# Fitting a nanobody to ribosome hibernation promoting factor Hpf

Oily and aromatic side chains sit among charged ones at this site on Hpf, the ribosome hibernation promoting factor of Oleiagrimonas sp. Covering the oily groups can favor binding, but covering a charge strips away its water, a cost that needs repaying. The binder facing this problem was a nanobody of 112 residues, with recognition loops CDR1, CDR2 and CDR3. All structures and binding outcomes here were computational estimates, and none was measured.

Target sequence: MQLNVTGHHIEVTESLRDYINSKFERLERHFDKVTSVNVILNVEKHDQKAEATLNLKGNKIFAEAINGDMYASIDALIDKLDRQICKHKEKITDHHRSEGGLKKQEQIEDQI

Starting nanobody: EVQLVESGGGLVQAGGSLRLSCVASGITISNRAMAWYRQPPGNERDWVATIKEEHPIYADSVKGRFTVSRDNAKNTLYLQMNSLEPEDTATYYCWDSEDKIWGQGTLVTVSS

Predicted structure:
Amino acid sequence: MQLNVTGHHIEVTESLRDYINSKFERLERHFDKVTSVNVILNVEKHDQKAEATLNLKGNKIFAEAINGDMYASIDALIDKLDRQICKHKEKITDHHRSEGGLKKQEQIEDQI
Amino acid sequence: EVQLVESGGGLVQAGGSLRLSCVASGITISNRAMAWYRQPPGNERDWVATIKEEHPIYADSVKGRFTVSRDNAKNTLYLQMNSLEPEDTATYYCWDSEDKIWGQGTLVTVSS
């Protein structure tokens, strides 16, 4: 998994990068189809926003979270991504179960 | 009652240094993120730095010049400000992320 972290109006220290990396490594254990992650940290006034785009083979998942504390924003971001990954896995499982239901799968072959 | 009391502000010439202190009571600062904000005259409060455990993060505008730290035994948050510039002129506030409590502020004036 390739991780990029960009900061706007905030210094991305090695310590902060390590914090983010450890959180995303936990996500990767759930779903090993993640090829890359782009994290953007942005500070405006009182708001500290963390957002991420996950690239899954052929798909993208996006989430963001805003708090007054960047660590809280990162934690909330991870929780949102985890939920979206689980929902994406359910879609894949449903398609696979339909295909495993023998021939009913032929109308589900679409790659959407 | 939770109280945050800042001190250490004053008038300093450009290129100078100041150390701000924020003494906390009613909370234990070691178990939460603590931050410094500043409000330049006629402007909104801007984030300066946050520390959680031993992990500081900084706004780009103060990177390499300011250092946030804390003394858990004294329940005190510090901001060491070096290479001060006139743009650093502001009222500096200590902020508790969990209870969302502000201190009264301490004025820093940097003259040319």
């Amino acid at each position: 998994m390739q991780l990029n972290v960009t900061g706007h109006h905030i210094e991305v220290t090695e310590s902060l990068r390590d914090y983010i990396n450890s959180k995303f490594e936990r996500l990767e254990r759930h779903f090993d189809k993640v090829t890359s992650v782009n994290v953007i940290l942005n500070v405006e006034k009182h708001d500290q926003k963390a957002e991420a785009t996950l690239n899954l083979k052929g798909n993208k998942i996006f989430a963001e979270a805003i708090n007054g504390d960047m660590y809280a924003s990162i934690d909330a971001l991870i929780d949102k991504l985890d939920r979206q990954i689980c929902k994406h896995k359910e879609k894949i499982t449903d398609h696979h179960r339909s295909e495993g239901g023998l021939k009913k799968q032929e109308q589900i072959e679409d790659q959407i | 009652e939770v109280q945050l009391v800042e001190s250490g502000g004053g008038l300093v010439q450009a290129g100078g240094s100041l150390r701000l202190s924020c003494v906390a009571s009613g909370i234990t600062i070691s178990n939460r993120a603590m931050a410094w904000y500043r409000q330049p005259p006629g402007n909104e409060r801007d984030w300066v730095a946050t520390i959680k455990e031993e992990h500081p993060i900084y706004a780009d505008s103060v990177k390499g010049r300011f250092t946030v730290s804390r003394d858990n035994a004294k329940n005190t948050l510090y901001l060491q400000m070096n290479s001060l510039e006139p743009e650093d002129t502001a009222t500096y506030y200590c902020w508790d992320s969990e209870d969302k409590i502000w201190g009264q502020g301490t004025l820093v004036t940097v003259s040319s």

Residues are numbered sequentially along each chain, not by an antibody scheme. The starting nanobody, which had no reliably predicted placement on Hpf, served as the first lead.

## Round 1: Ala33Gly

Ala33, in the nanobody's CDR1, had no contacts that could be assigned. Trimming it to glycine was predicted to impair binding. The variant could not be placed reliably either, so contacts offered no explanation.

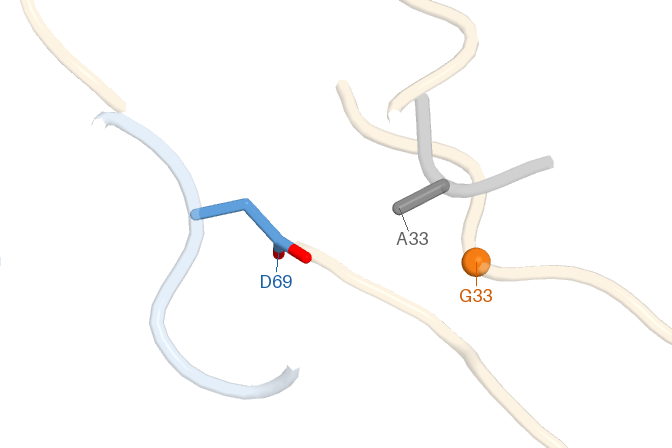
Ala33Gly near Hpf Asp69, with the old side chain in gray, the new one in orange and target residues in blue. Dashes in these pictures mark polar contacts in a single prediction; the discussion ignores those that don't recur across predictions.

## Round 2: Ala59Ser

Ala59, in CDR2, likewise had no known partner. With serine there, the nanobody was predicted to bind better, and it became the current lead. It now had a credible position on Hpf, with Ser59 grazing the target's His9. Serine adds a small hydroxyl suited to a partly wet edge, though so light a contact hardly explained the gain.

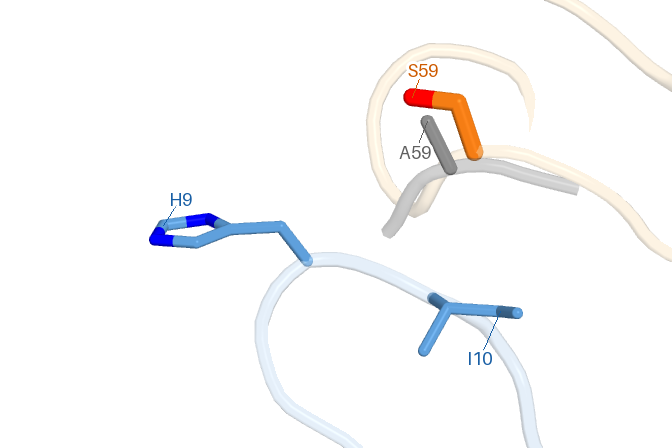
Ala59Ser beside Hpf His9 and Ile10.

## Round 3: Thr50Ile

Thr50, in CDR2, rested against the target's helical Tyr71. Isoleucine brought a large predicted loss, and the complex could no longer be modelled reliably. Both side chains are branched, but isoleucine is larger and lacks the hydroxyl, so it may have crowded a snug spot.

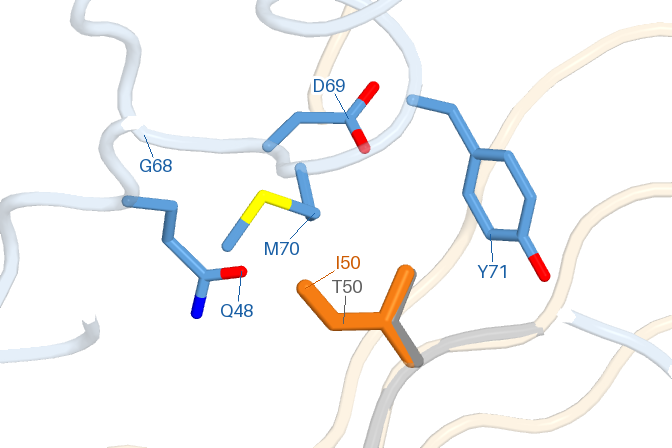
Thr50Ile among Hpf Gln48, Gly68, Asp69, Met70 and Tyr71.

## Round 4: Thr28Ile

Thr28, in CDR1, made no consistent contact with Hpf. Predicted binding was essentially unchanged with isoleucine, and the lead was kept. Ile28 also stayed clear of the target, so its extra oily surface presumably had nothing to cover.

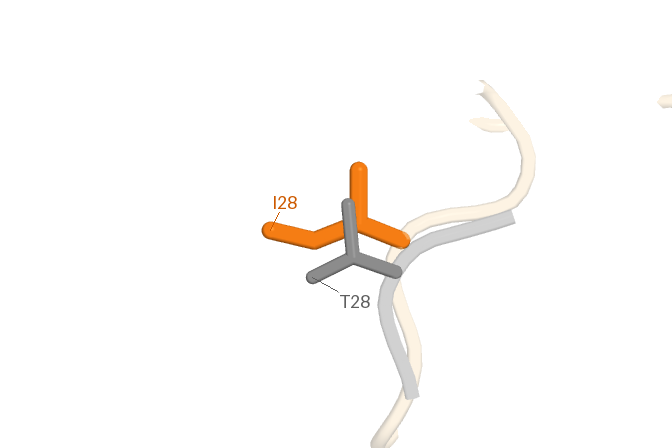
Thr28Ile, with no target residue close enough to draw.

## Round 5: Ser59Leu

The lead's Ser59 only brushed Hpf His9. The leucine variant was predicted to bind more weakly. Its placement became uncertain, perhaps because a bulky side chain did not fit at this edge.

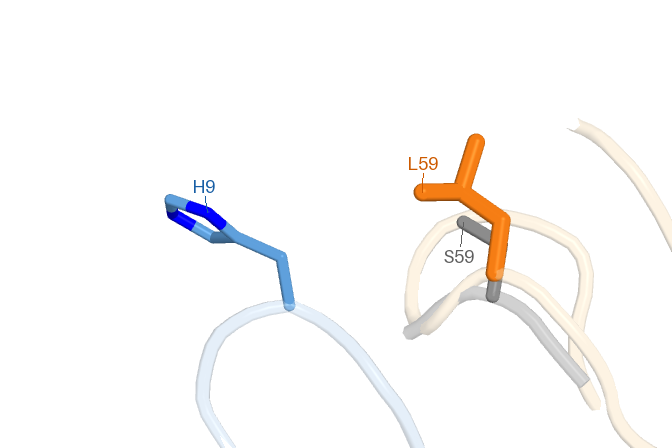
Ser59Leu beside Hpf His9.

## Round 6: Ala33Leu

In the current lead, Ala33 lightly touched the target's Asp69 and Tyr71. Leucine was predicted to bind far worse, and no dependable complex emerged. Since glycine had also fared poorly in the starting design, this position seemed to suit a methyl group, with little room for more.

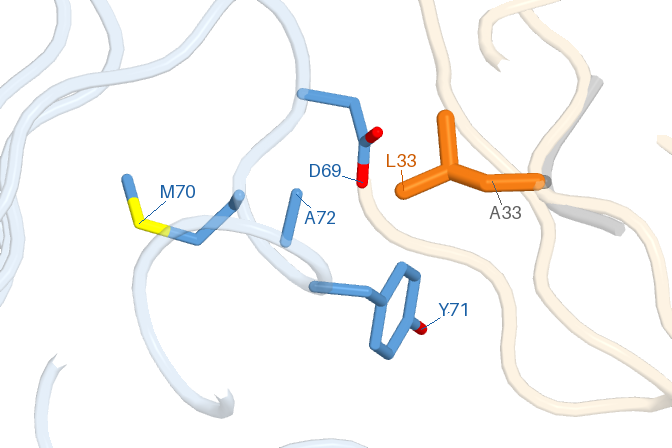
Ala33Leu laid onto the earlier design's pose, near Hpf Asp69, Met70, Tyr71 and Ala72.

## Round 7: Ser59Lys

Ser59, at the fringe of Hpf His9, was next exchanged for lysine. The result was a predicted loss, again without a settled binding position. Lysine and leucine differ in charge but both exceed serine in size, making bulk a plausible shared problem.

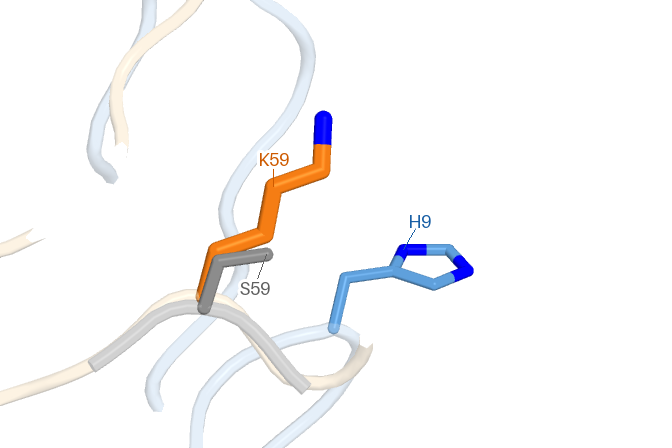
Ser59Lys beside Hpf His9.

## Round 8: Glu54Asp

Glu54, in CDR2, skimmed the target's Ser15. Shortening it to aspartate made no real difference to predicted binding, and the mutation was not kept. Asp54 preserved both the charge and the light touch. Elsewhere, the nanobody's framework Glu44 formed a salt bridge, a pairing of opposite charges, with Hpf Lys45, to no evident benefit.

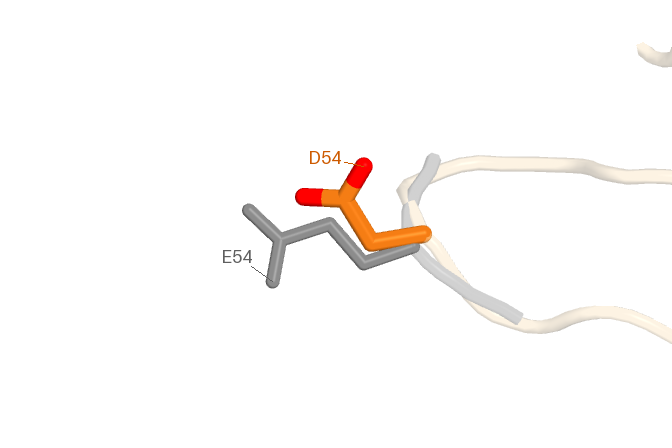
Glu54Asp, with no target residue near enough to be shown.

## Round 9: Lys52Phe + Tyr58Asp + Ser59Gly

These mutations all lay in CDR2. Lys52 hydrogen-bonded to Hpf Tyr19, lay against Tyr71 and formed a salt bridge with Asp75. Tyr58 shared a backbone-to-backbone hydrogen bond with the target's Glu11, and Ser59 grazed His9.

Together, the mutations were predicted to impair binding severely, leaving no trustworthy model of the complex. They removed a positive charge, added a negative one near Glu11 and loosened the backbone with glycine, but their effects could not be separated.

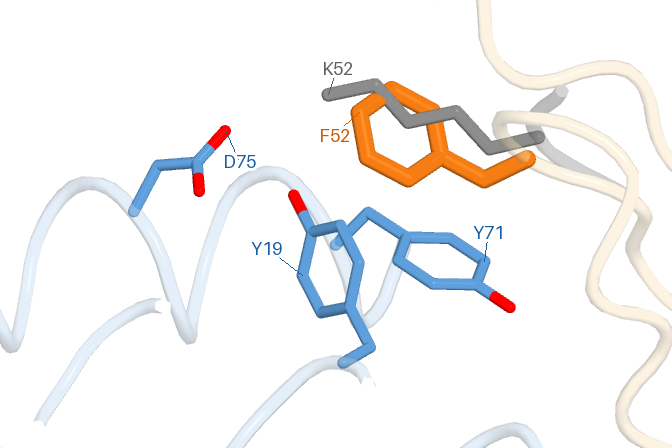
Lys52Phe laid onto the earlier design's pose, near Hpf Tyr19, Tyr71 and Asp75.

## Round 10: Lys52Tyr

This time Lys52, with its links to Hpf Tyr19, Tyr71 and Asp75, was changed alone. Tyrosine was predicted to bind about as well, and the lead retained lysine. Tyr52 gave up the hydrogen bond and salt bridge but lay against both target tyrosines. Ring packing apparently made up for the polar contacts, so a positive charge was not essential.

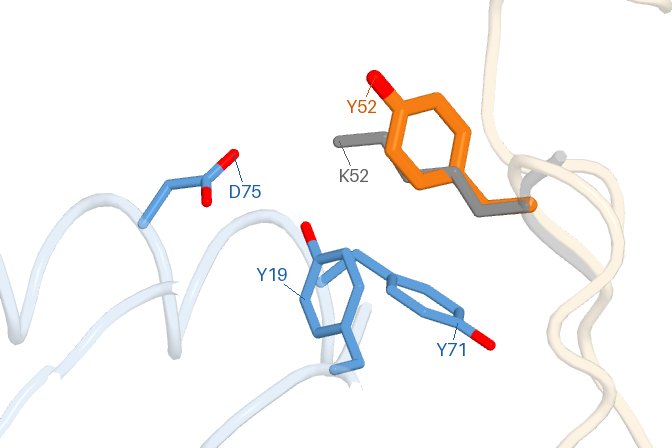
Lys52Tyr with Hpf Tyr19, Tyr71 and Asp75.

## Round 11: His55Met

His55, in CDR2, hydrogen-bonded to the side chain and backbone of Hpf Ser15. It also pressed against Tyr19 and Tyr71, with its own backbone hydrogen-bonded to Tyr71. Methionine produced a large predicted gain and joined Ser59 in the new lead.

Met55 kept the tyrosine packing and the backbone bond. The bonds to Ser15 disappeared, as did contact between the nanobody's Ile57 and Hpf Ile10. A flexible, nonpolar side chain probably suited the aromatic surface better than a polar ring did. Hydrogen bonds can be worth little when their partners must first give up bonds to water.

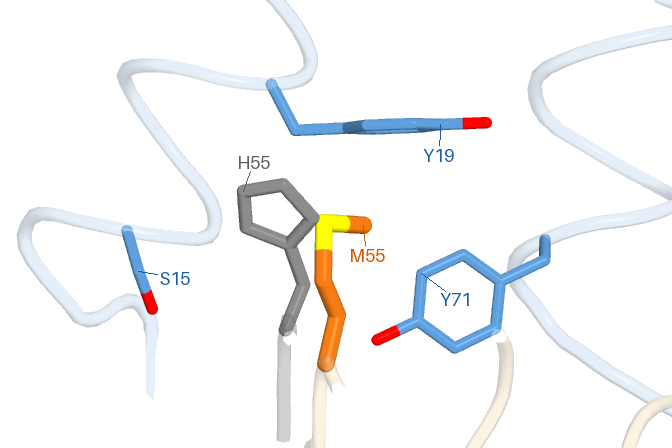
His55Met with Hpf Ser15, Tyr19 and Tyr71.

## Round 12: Ala33Tyr + Tyr58Ser + Ser97Lys

Ala33 just reached Hpf Asp69, Tyr58 held the backbone bond to Glu11, and Ser97, in CDR3, sat against Asp69. The combined variant was predicted to bind much more weakly and could not be positioned with confidence. Crowding by Tyr33 would be consistent with the leucine result, although either other mutation could have contributed.

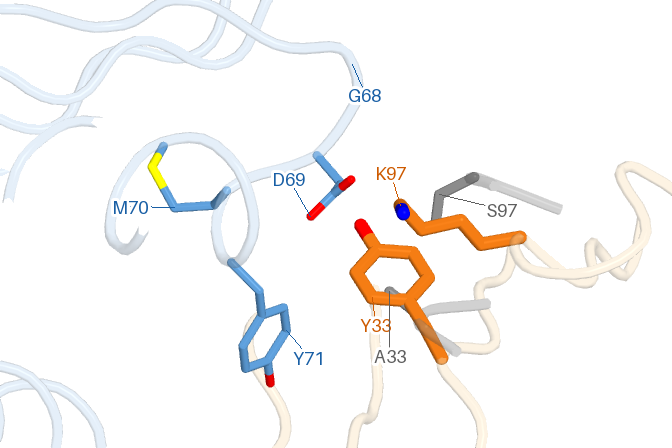
Ala33Tyr and Ser97Lys near Hpf Gly68, Asp69, Met70 and Tyr71.

## Round 13: Pro56Leu

Pro56, in CDR2, made only glancing contact with Hpf Tyr71. A large predicted loss followed its replacement by leucine, and the placement became unreliable. Proline restricts the backbone, so its likely job was to shape the loop that presented the neighboring Met55 and Ile57.

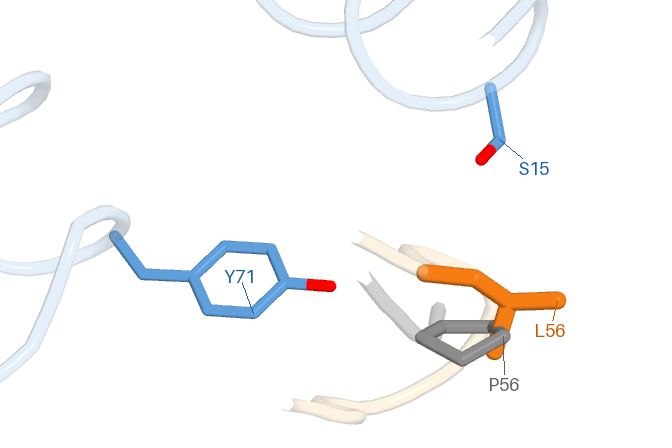
Pro56Leu near Hpf Ser15 and Tyr71.

## Round 14: Ala33Asn + Met55Leu + Ser97Arg

Ala33 and Ser97 both bordered Hpf Asp69, while Met55 lay against Tyr19 and Tyr71. With all three replaced, the nanobody was predicted to bind worse.

Locally, the contacts looked attractive. Asn33 hydrogen-bonded to Asp69, Arg97 formed a salt bridge with it, and Leu55 kept methionine's contacts while also reaching Ser15. However, the nanobody's Tyr37 lost its packing on Hpf His46, and its Trp95 came away from Gly68. The new contacts may have come at the expense of the wider fit, though no single mutation could be blamed.

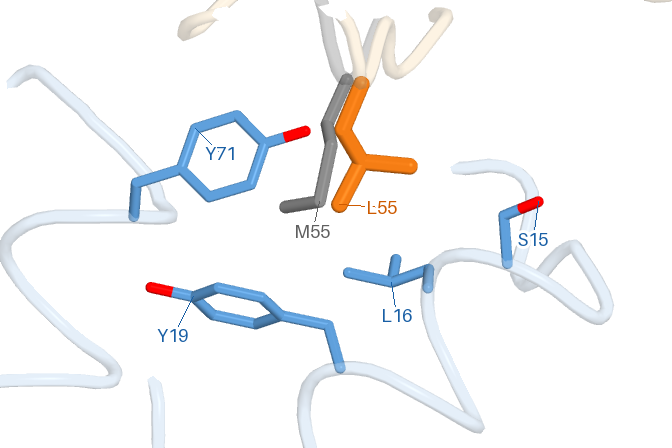
Met55Leu with Hpf Ser15, Leu16, Tyr19 and Tyr71.

## Round 15: Lys52Arg + Ile57Met + Tyr58Asn

In the current lead's CDR2, Lys52 lay on Hpf Tyr71 and paired with Asp75. Ile57 nestled against Leu16, Met70 and Tyr71, and Tyr58 made the backbone bond to Glu11. This combination was predicted to bind more tightly, and all three mutations were carried forward.

Arg52 kept lysine's contacts and added a hydrogen bond to Tyr19 and a backbone hydrogen bond to Tyr71, although it came close to the like-charged Lys23 of Hpf. Met57 extended isoleucine's packing to Ile10, Asn58 preserved the backbone bond, and the nanobody's Met55 now reached Leu16. Arginine's broad polar tip and fuller coverage of the oily patch were both plausible contributors, but neither was tested alone.

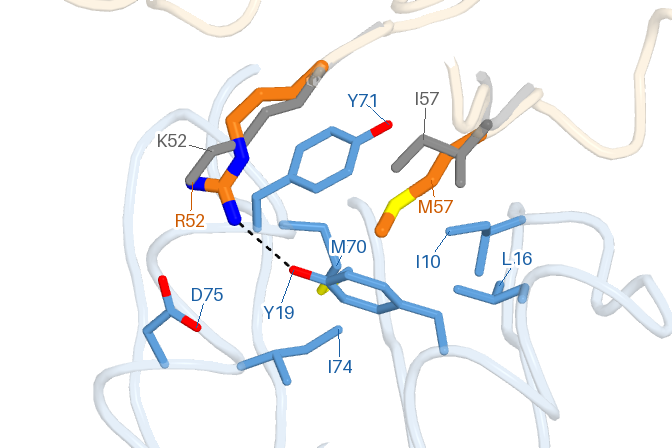
Ile57Met and Lys52Arg among Hpf Ile10, Leu16, Tyr19, Met70, Tyr71, Ile74 and Asp75.

## Round 16: Asn58Lys

Asn58 met Hpf Glu11 backbone to backbone. Lysine left predicted binding about level and was not adopted. The backbone bond persisted, and no salt bridge to Glu11 appeared. Farther away, the nanobody's Tyr37 gained a hydrogen bond to Hpf His46 and its Trp95 settled against the same residue, without a clear advantage.

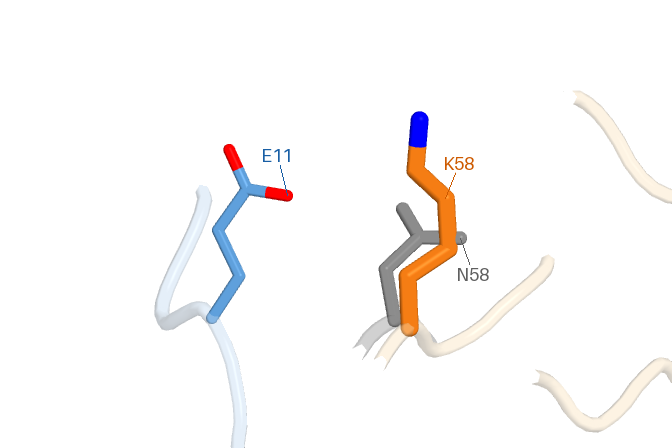
Asn58Lys beside Hpf Glu11.

## Round 17: Arg52Lys + Met57Phe + Glu98Lys

Arg52 linked Hpf Tyr19, Tyr71 and Asp75, and Met57 covered Ile10, Leu16, Met70 and Tyr71. Glu98, in CDR3, had no lasting partner on the target. The three replacements were predicted to impair binding sharply, and no convincing complex remained. Earlier leads had accommodated Lys52, so suspicion fell more on the rigid ring of Phe57 or the charge reversal at position 98.

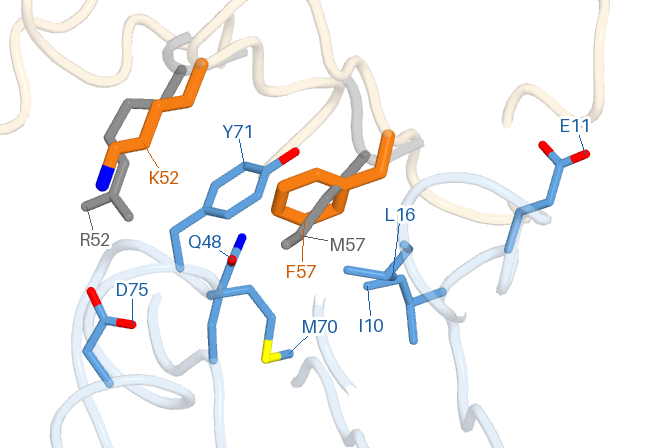
Met57Phe and Arg52Lys among Hpf Ile10, Glu11, Leu16, Gln48, Met70, Tyr71 and Asp75.

## Round 18: Arg52Ser

Arg52, spanning the two target tyrosines and Asp75, was now replaced alone. The serine variant was predicted to bind far more weakly and had no reliable placement. Lysine, tyrosine and arginine had all reached across to Tyr71, and serine was probably too short to do so.

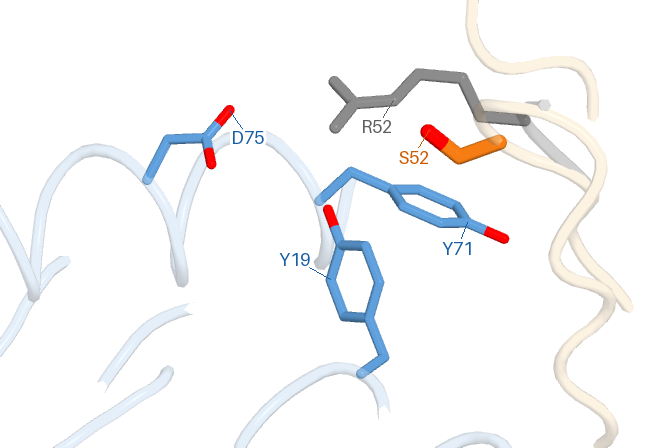
Arg52Ser laid onto the earlier design's pose, near Hpf Tyr19, Tyr71 and Asp75.

## Round 19: Asn58Tyr

Asn58, the backbone partner of Hpf Glu11, was returned to the original tyrosine. Predicted binding scarcely moved, and the lead kept asparagine. The backbone bond survived again, suggesting that this side chain mattered little and that the gain in round 15 came from Arg52, Met57 or both.

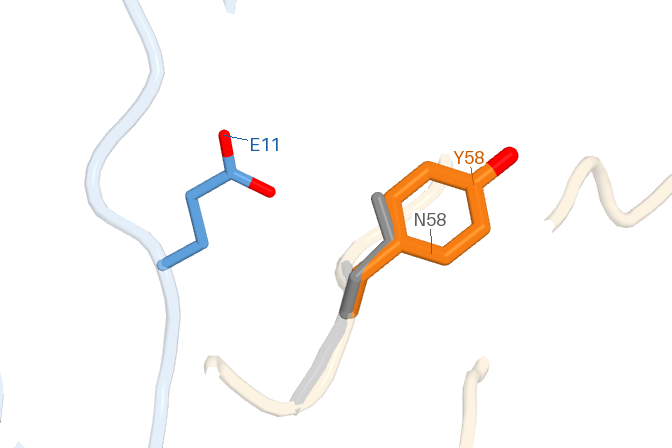
Asn58Tyr beside Hpf Glu11.

## The final design

The best design was the lead from round 15, carrying Lys52Arg + His55Met + Ile57Met + Tyr58Asn + Ala59Ser, all in CDR2. It had a confidently modelled interface and was predicted to bind far better than the starting nanobody.

Final nanobody: EVQLVESGGGLVQAGGSLRLSCVASGITISNRAMAWYRQPPGNERDWVATIREEMPMNSDSVKGRFTVSRDNAKNTLYLQMNSLEPEDTATYYCWDSEDKIWGQGTLVTVSS

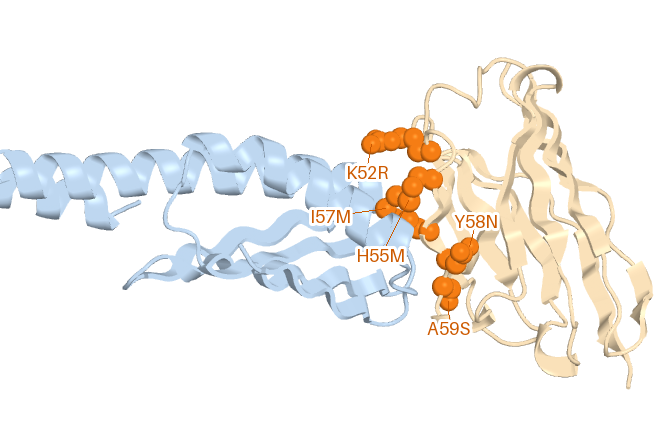
The whole final complex, with Hpf in pale blue, the nanobody in pale orange and side chains that differ from the start as orange spheres.

## What this target wants from a binder

The predictions favor a CDR2 fitted around Hpf Tyr71 and the neighboring Ile10, Leu16, Tyr19 and Met70. Flexible, nonpolar methionine suits binder position 55 and, on less direct evidence, position 57. Position 52 calls for a large side chain that reaches Tyr71, with arginine also engaging Tyr19 and Asp75. Position 58 contributes its backbone and accepts asparagine, lysine or tyrosine.

Around this core, the models favor keeping Ala33, Thr50 and Ser59 small and Pro56 in place. Further support comes from the binder's Trp47 against Hpf Ile10 and Val43, Asp60 along His9 to Glu11, Tyr37 and Trp102 against His46, and Glu44 paired with Lys45. In CDR3, Trp95 and Ser97 rest on the target's Gly68 and Asp69.

The predictions argue against added bulk at positions 33, 50 and 59, a short side chain at 52, and loss of the proline. They also caution against chasing hydrogen bonds or salt bridges at the expense of close packing across the whole site.